Q: A phenylalanine on a helix is the only aromatic residue at this site on bacterial adenosylcobinamide kinase, and the binder facing it is a nanobody. Here are the sequences.

Target: MSGKVVFITGGARSGKSRFAQKGAASSGLPVVYVATASARDEEMKTRIEEHRRSRPKEWLTIEEEVDLLGAISTLKEVHAVIIDCLTLWTSNLVERGFEDSQVLSKTEELLEYMKSSRHVFFVISNEIGWGVVPLTPLGRRFRDLQGLVNQMVAKRADEVYLMVCGLPLKVKP

Starting nanobody: QVQLVESGGGLVQPGRSLRLSCAASGYDIFFDEVAWYRQAPGKQRELVASIIPGRLTYYADSVKGRFTISRDNGKNTVYLQMNSLKPEDTAVYYCNVPSRNYWGQGTQVTVSS

Folding the sequences together gives this model.
């Protein structure tokens, strides 16, 4: 049986993380939470610790800013894997100097692994392409890139949810 | 009610520094790009600096090396540290969340002898 990929997207404060955590908890599998936020900034450390305290203690947390494939490929047994989130992951890659085409290639590699594994993935991203224009040059590049990443994930996912005001709208049965 | 409130502007001599703050209320800016714009009298509003979610920043050539944009997500606030100020930096400075078209009221910066 190939792996299951559930893609969860939406605006800020739309309930994405809570929905992903409920899904993972309901799976009956041991849960791994993969955090992509950088812990190098003082204010980001505080936010990371707050998020950690909000999760069950028995859940394994992996902090990985860049090499998501490497991080999840170390799991020996079948897990429910939460990836929180692709928005920061994409930002981390661009900060490291990856070209847009390299970011898309890494996304494809990740998706190939997820679909061939036996894990159940809950992949979180943000909808940032629905904003009003004009954007700055940096903002436009990031919006377009994140939009392409989101499209790639949605195409390969088994289920896609758009979170609206804390409510899930299933957009891919 | 979403508000962006700029502060920290004022009158300073050339070569001095100012730090502008943009405090957001009613909206969490964590996953948004935040930008600083400025508008001098009789000129078009121009982009000064921006920061996307995470740490990546952009600066206009006219301020690169002198200005630094940063964010404090615990305070829901974005800063613009302005060093080595020049008379050409005189303008009203605006904080903006481009994706939502949120704008602050602006804070005046005047650099003169």
């Amino acid at each position: 049986m190939s792996g299951k990929v559930v893609f969860i997207t939406g605006g800020a404060r739309s309930g994405k993380s809570r929905f992903a955590q409920k899904g993972a908890a309901s799976s009956g599998l041991p849960v791994v939470y993969v955090a992509t936020a950088s812990a190098r900034d003082e204010e980001m450390k505080t936010r990371i610790e707050e998020h950690r305290r909000s999760r069950p203690k028995e859940w394994l947390t992996i902090e990985e800013e860049v090499d998501l494939l490497g991080a999840i490929s170390t799991l020996k047994e079948v897990h429910a894997v939460i990836i929180d989130c692709l928005t920061l992951w994409t930002s981390n890659l661009v900060e490291r100097g990856f070209e847009d085409s390299q970011v898309l290639s890494k996304t494809e590699e990740l998706l190939e692994y997820m679909k061939s594994s036996r894990h159940v993935f809950f992949v979180i991203s943000n909808e940032i392409g629905w904003g009003v224009v004009p954007l700055t040059p940096l903002g436009r590049r990031f919006r377009d890139l994140q939009g392409l990443v989101n499209q790639m994930v949605a195409k390969r996912a088994d289920e896609v949810y758009l979170m609206v005001c804390g409510l899930p709208l299933k957009v891919k049965p | 009610q979403v508000q962006l409130v700029e502060s920290g502007g004022g009158l300073v001599q050339p070569g001095r520094s100012l730090r502008l703050s943009c405090a957001a209320s009613g909206y969490d800016i964590f996953f948004d790009e935040v930008a600083w714009y400025r508008q001098a009298p009789g000129k078009q509003r121009e982009l000064v600096a921006s920061i996307i979610p995470g740490r990546l920043t952009y600066y206009a050539d006219s301020v690169k090396g002198r200005f630094t944009i940063s964010r404090d997500n615990g305070k829901n606030t974005v800063y613009l540290q302005m060093n080595s100020l020049k008379p050409e930096d005189t303008a009203v400075y605006y904080c903006n969340v481009p994706s939502r078209n949120y704008w602050g009221q602006g804070t005046q910066v005047t650099v003169s002898s």

How do they meet?

A: All structures and outcomes here are computer predictions, untested by experiment. Numbering runs sequentially along each chain, with no antibody scheme. The binder's CDR2 loop lies against that phenylalanine, Phe142, and the target's Leu138. CDR1 reaches the target's Arg13, Leu88 and Thr136, while CDR3 meets its Val132. Each variant is compared with its parent, the best design so far.

Q: What happens when the binder takes E33S and R55N?

A: Predicted affinity falls. In the parent, Glu33 of CDR1 hydrogen-bonds to the target's Thr136 and the backbone of Gly139. Arg55 of CDR2 forms salt bridges with the target's Asp41 and Glu95, despite lying near the positive Arg40. Both replacements are shorter and neutral, so either could be responsible. The variant has no reliable pose from which to read new contacts.

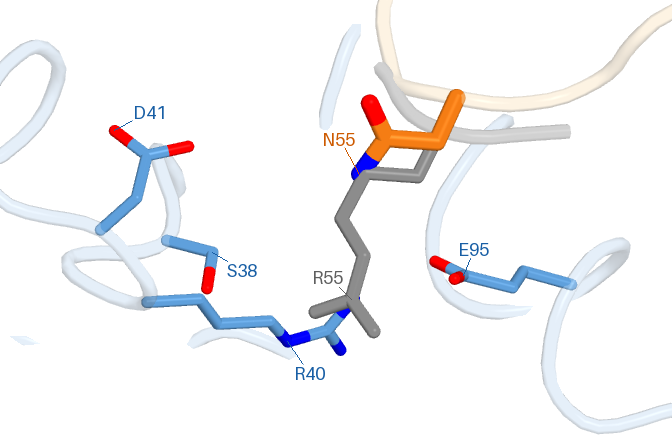
R55N beside the target's Arg40, Asp41 and Glu95, with the old side chain in gray, the new one in orange and target residues in blue. The close-ups each come from a single predicted structure, whose polar contacts are dashed; the text follows the consensus of the predictions, so the two can differ.

Q: And R55T alone?

A: It is predicted to weaken binding, and the nanobody's placement becomes uncertain. Threonine removes the like-charge encounter with the target's Arg40, but cannot form salt bridges with Asp41 and Glu95. Arginine's reach and charge seem to be worth more than that repulsion costs.

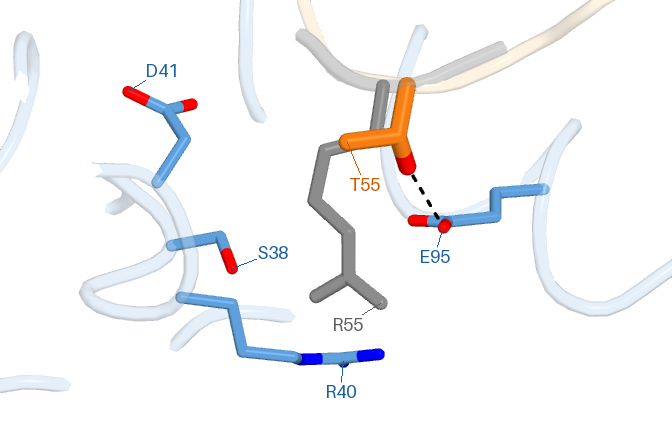
R55T with the target's Ser38, Arg40, Asp41 and Glu95.

Q: How do D28I and F30G fare in CDR1?

A: The pair comes out behind in the prediction. The parent's Asp28 pairs with the target's Arg13 and Arg47, while Phe30 rests against its Met44, Arg47 and Leu88. Isoleucine has no charge to offer, and glycine gives up the ring and loosens the loop. With no dependable pose, neither loss can be singled out.

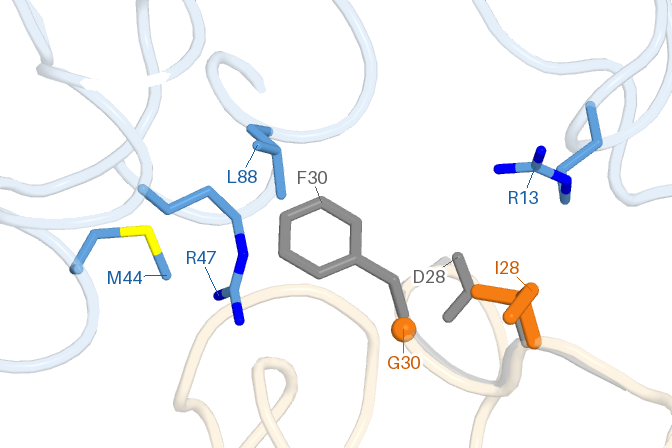
D28I and F30G near the target's Arg13, Met44, Arg47 and Leu88.

Q: What about F30Y with S50P?

A: Together they are predicted to be harmless, with no real gain, so the parent stays. Tyr30 keeps the contacts with the target's Met44 and Arg47 but leaves Leu88. In CDR2, Ser50 only grazes the target's Thr136 and Leu138, whereas Pro50 sits against Thr136. The binder's Glu33 also gains a hydrogen bond to that threonine's backbone. Small gains and losses may cancel.

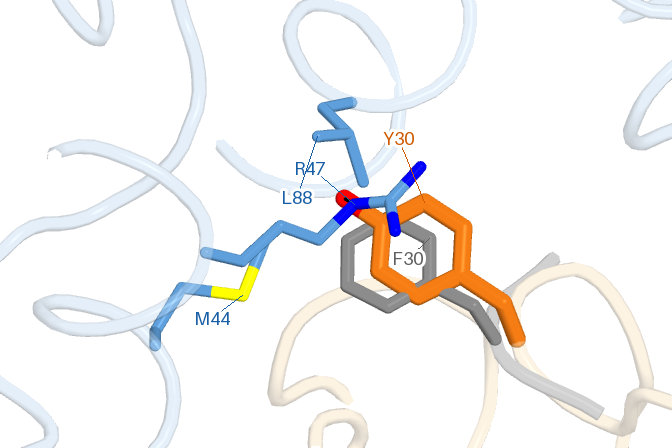
F30Y with the target's Met44, Arg47 and Leu88.

Q: What does L56R do?

A: The modelled interface deteriorates. Leu56 in CDR2 lies against the target's Val94 and Leu138, a hydrophobic pairing. Arginine probably suits it poorly, because its charged tip needs water or a polar partner, though the variant's pose is too uncertain to confirm this.

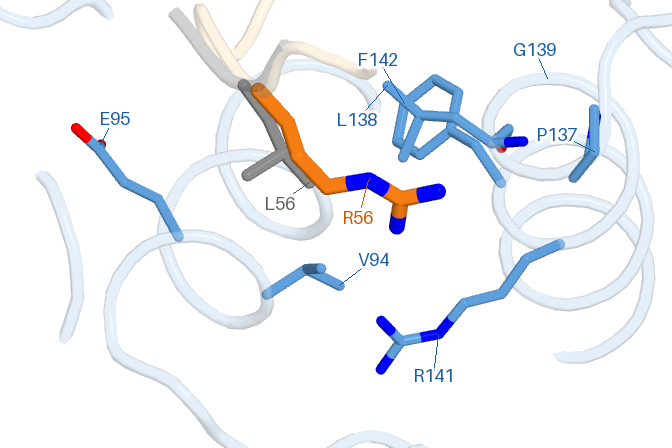
L56R, laid onto the parent's pose, among the target's Val94, Glu95, Leu138, Arg141 and Phe142.

Q: Suppose R55V comes with S99P?

A: That combination is predicted to be harmful, and no clear binding arrangement emerges. Valine cannot replace Arg55's salt bridges to the target's Asp41 and Glu95. Ser99 in CDR3 makes a backbone-to-backbone hydrogen bond with the target's Val132, which proline could disturb, since it lacks an amide hydrogen and restricts the chain's shape. Either mutation might suffice.

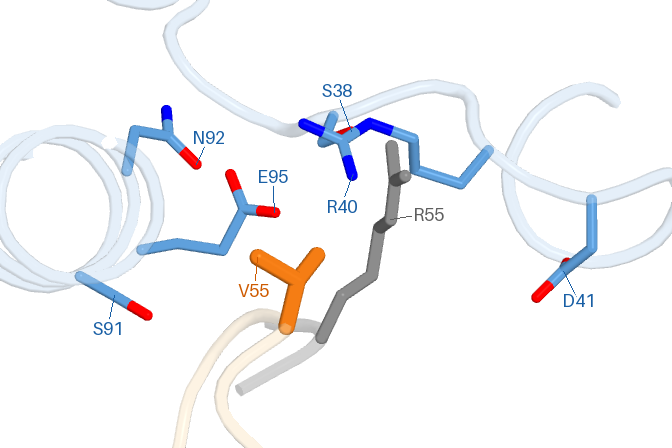
R55V near the target's Arg40, Asp41, Ser91 and Glu95.

Q: Where do I29F and G54R leave things?

A: Predicted affinity falls, without a trustworthy pose. Ile29 in CDR1 has no steady contact with the target, and Gly54 in CDR2 only brushes its Leu88 and Ser91, so lost contacts explain little. A ring at 29 might reshape its loop, or arginine at 54 might be too bulky.

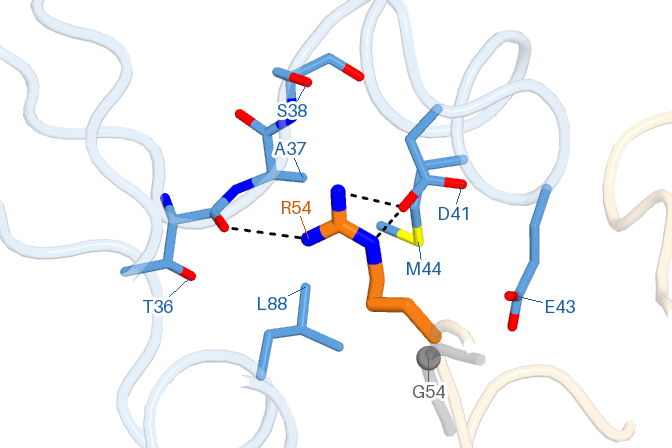
G54R with the target's Ser38, Asp41, Glu43, Met44 and Leu88.

Q: And R55Y together with Y58L?

A: This variant comes out behind in the prediction, and its position on the target is unresolved. Tyrosine at 55 is long but lacks a charge for the target's Asp41 and Glu95. Meanwhile CDR2 gives up the Tyr58 ring that lies on the target's Leu138, and leucine may not cover the same surface. The two effects cannot be separated.

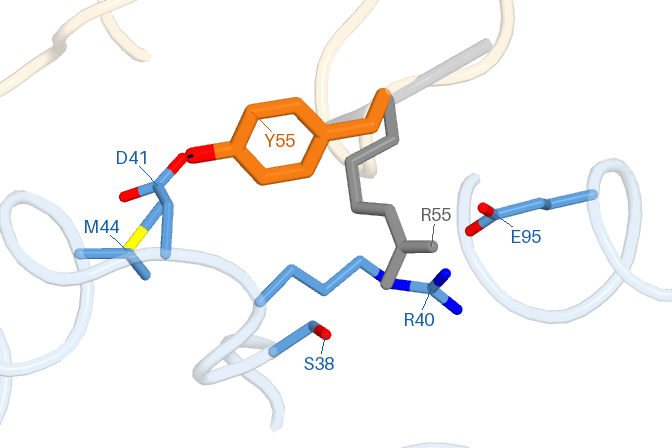
R55Y beside the target's Arg40, Asp41, Met44 and Glu95.

Q: What does G54N do by itself?

A: Binding is predicted to weaken, with no settled pose. Gly54's light touch on the target's Leu88 and Ser91 hardly explains that. Glycine may allow a tight turn in CDR2, or there may be no room for a side chain. Either reading also fits the variant carrying arginine here.

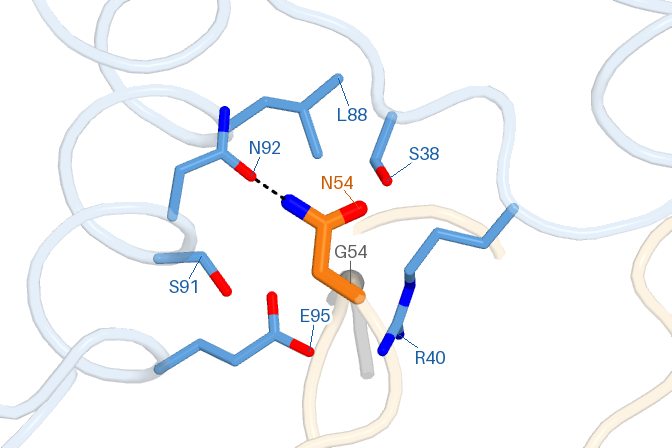
G54N near the target's Leu88, Ser91, Asn92 and Glu95.

Q: How about F31A and P53S?

A: The modelled interface deteriorates. The parent's Phe31 in CDR1 nestles among the target's Cys85, Thr87, Leu88 and Asn126. Pro53 in CDR2 rests on the target's Phe142 and hydrogen-bonds through its backbone to Ser91. Alanine would leave space unfilled, and serine would give up proline's rigidity and nonpolar ring. Both are inferences, as the variant cannot be placed reliably.

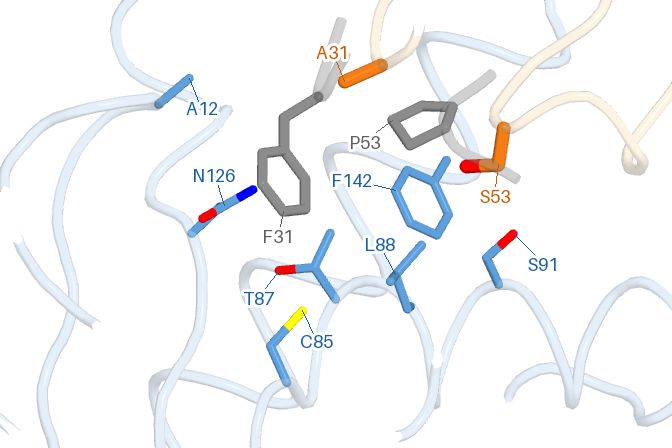
F31A and P53S with the target's Cys85, Thr87, Leu88, Ser91, Asn126 and Phe142.

Q: What comes of I52L with P98E?

A: Predicted affinity rises, and this variant becomes the parent. Leu52 in CDR2 keeps isoleucine's contacts with the target's Leu138 and Phe142. In CDR3, Pro98 only skims the target's loop around Pro134, whereas Glu98 lies against Pro134 and Thr136 and hydrogen-bonds to the backbone of Leu135. The binder's Tyr37 now touches Leu135 too, and Leu56 takes over from Arg55 in packing against the target's Glu95, though the salt bridges persist. The new hydrogen bond is a plausible cause, but neither mutation appears alone.

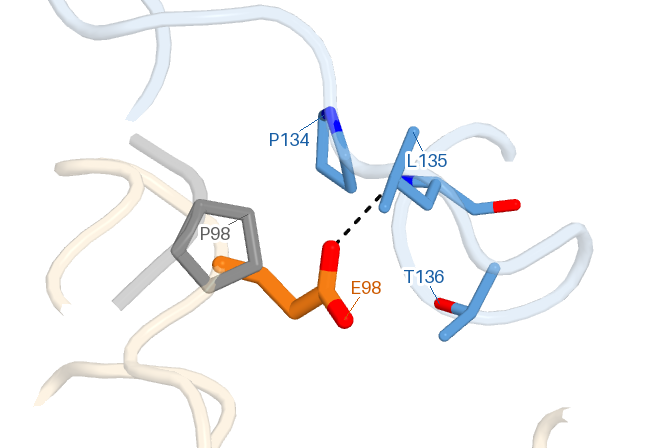
P98E against the target's Pro134, Leu135 and Thr136.

Q: On that parent, what do P53A and R55N do?

A: They are predicted to weaken binding greatly, leaving no credible pose. Alanine offers the target's Phe142 less surface than Pro53 and may relax the backbone that bonds to Ser91. Asparagine cannot keep Arg55's salt bridges to the target's Asp41 and Glu95. How the damage divides between them is unknown.

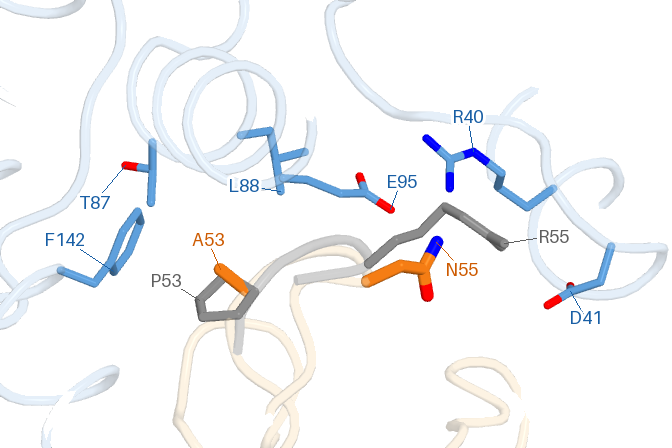
R55N and P53A with the target's Arg40, Asp41, Leu88, Glu95 and Phe142.

Q: And F30R with R55K?

A: The variant comes out far behind in the prediction, again without a dependable pose. Arg30 puts a positive charge where phenylalanine meets the target's Met44, Leu88 and positive Arg47. Lys55 keeps its charge but lacks arginine's broad hydrogen-bonding tip for the target's Asp41 and Glu95. Since Arg30 could account for everything, lysine's own effect remains open.

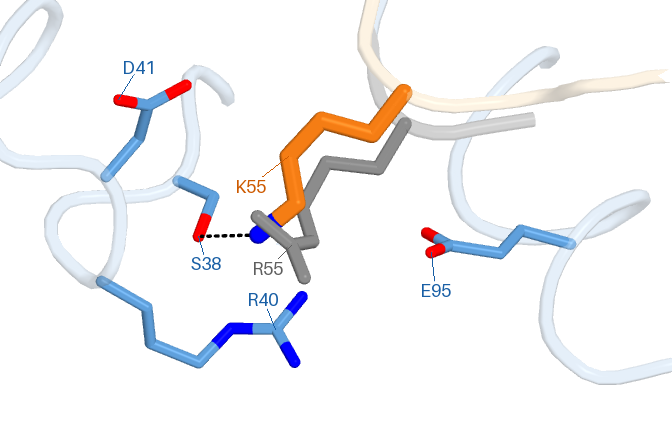
R55K near the target's Ser38, Arg40, Asp41 and Glu95.

Q: What about F30Y on its own?

A: It is predicted to be helpful and is carried forward. Tyr30 stays against the target's Arg47 and Leu88 but leaves Met44, and no new hydrogen bond appears, so the contacts do not explain the gain. The earlier neutral result involves both S50P and a different parent, and either could mask a benefit.

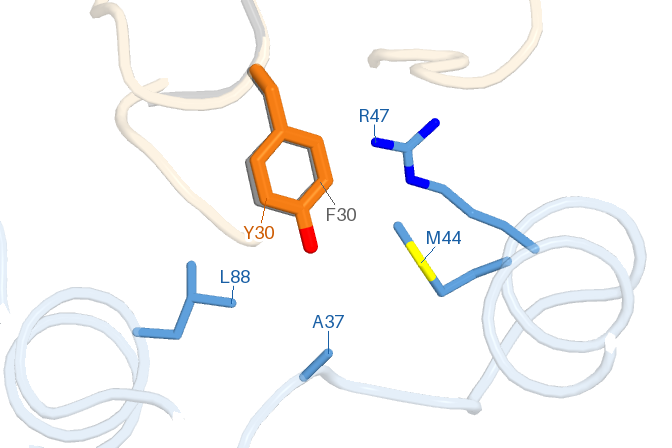
F30Y with the target's Ala37, Met44, Arg47 and Leu88.

Q: What happens with F31M and T57I?

A: The modelled interface improves, and both mutations pass into the parent. Met31 keeps phenylalanine's contacts with the target's Thr87, Leu88 and Asn126 but not Cys85, while the binder's Tyr30 leaves Leu88. Ile57 in CDR2, like the threonine, only grazes the target's Leu138. Flexible methionine may fit more comfortably, or isoleucine may steady the strand, but the contacts show no clear cause.

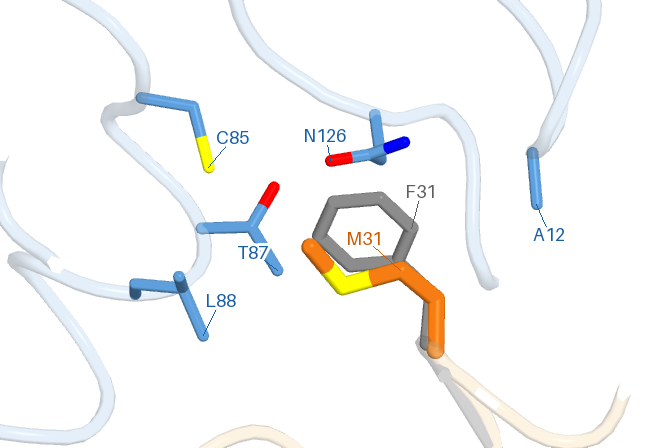
F31M among the target's Ala12, Cys85, Thr87, Leu88 and Asn126.

Q: How do D28E and N101K fare?

A: Predicted affinity falls sharply. Glu28 keeps aspartate's salt bridge with the target's Arg13, and Lys101 in CDR3 loses only asparagine's faint touch on its Val132. The larger changes lie elsewhere. The binder's Glu98 loses its hydrogen bond to the target's Leu135 and its contact with Thr136, and Ser99 loses its backbone bond to Val132. The binder's Glu33 picks up Leu135 and its Leu52 picks up Gly139, apparently without compensating. This suggests that CDR3's grip matters, though either mutation could be disturbing it.

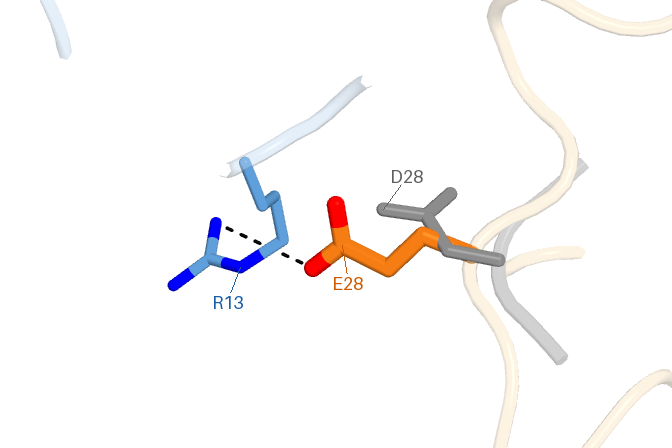
D28E beside the target's Arg13.

Q: Which design is best overall?

A: The one carrying F30Y, F31M, I52L, T57I and P98E. It comes out far ahead of the start in the prediction, with moderate confidence in its interface.

Final nanobody: QVQLVESGGGLVQPGRSLRLSCAASGYDIYMDEVAWYRQAPGKQRELVASILPGRLIYYADSVKGRFTISRDNGKNTVYLQMNSLKPEDTAVYYCNVESRNYWGQGTQVTVSS

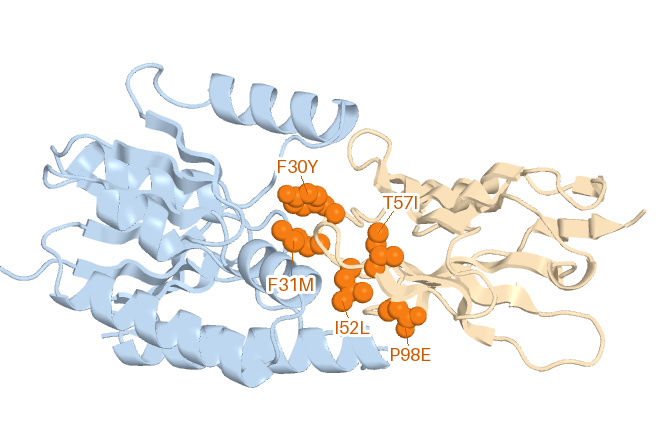
The final complex, with the target in pale blue, the binder in pale orange and the side chains that differ from the start as orange spheres.

Q: What does this target want from a binder?

A: The predictions favor a hydrophobic CDR2 face, with Leu52, Pro53 and Leu56 covering the target's Val94, Leu138 and Phe142, and a sizeable nonpolar residue such as Met31 against its Thr87 and Leu88. Around these they favor acidic side chains: Asp28 for the target's Arg13, Glu33 for Thr136 and Glu98 for the backbone of Leu135. The binder's Ser99 adds a backbone bond to the target's Val132.

They also favor tyrosine at binder position 30 and arginine at 55, although the final model shows no firm contact for Tyr30 and has Arg55 against the target's Ser38 without its earlier salt bridges. The clearest things to avoid, each predicted to weaken binding alone, are asparagine in place of Gly54, threonine in place of Arg55 and arginine in place of Leu56. Shrinking residues 30, 31 or 53, or disturbing CDR3's backbone bonds, also looks unfavorable, though that evidence comes from paired mutations.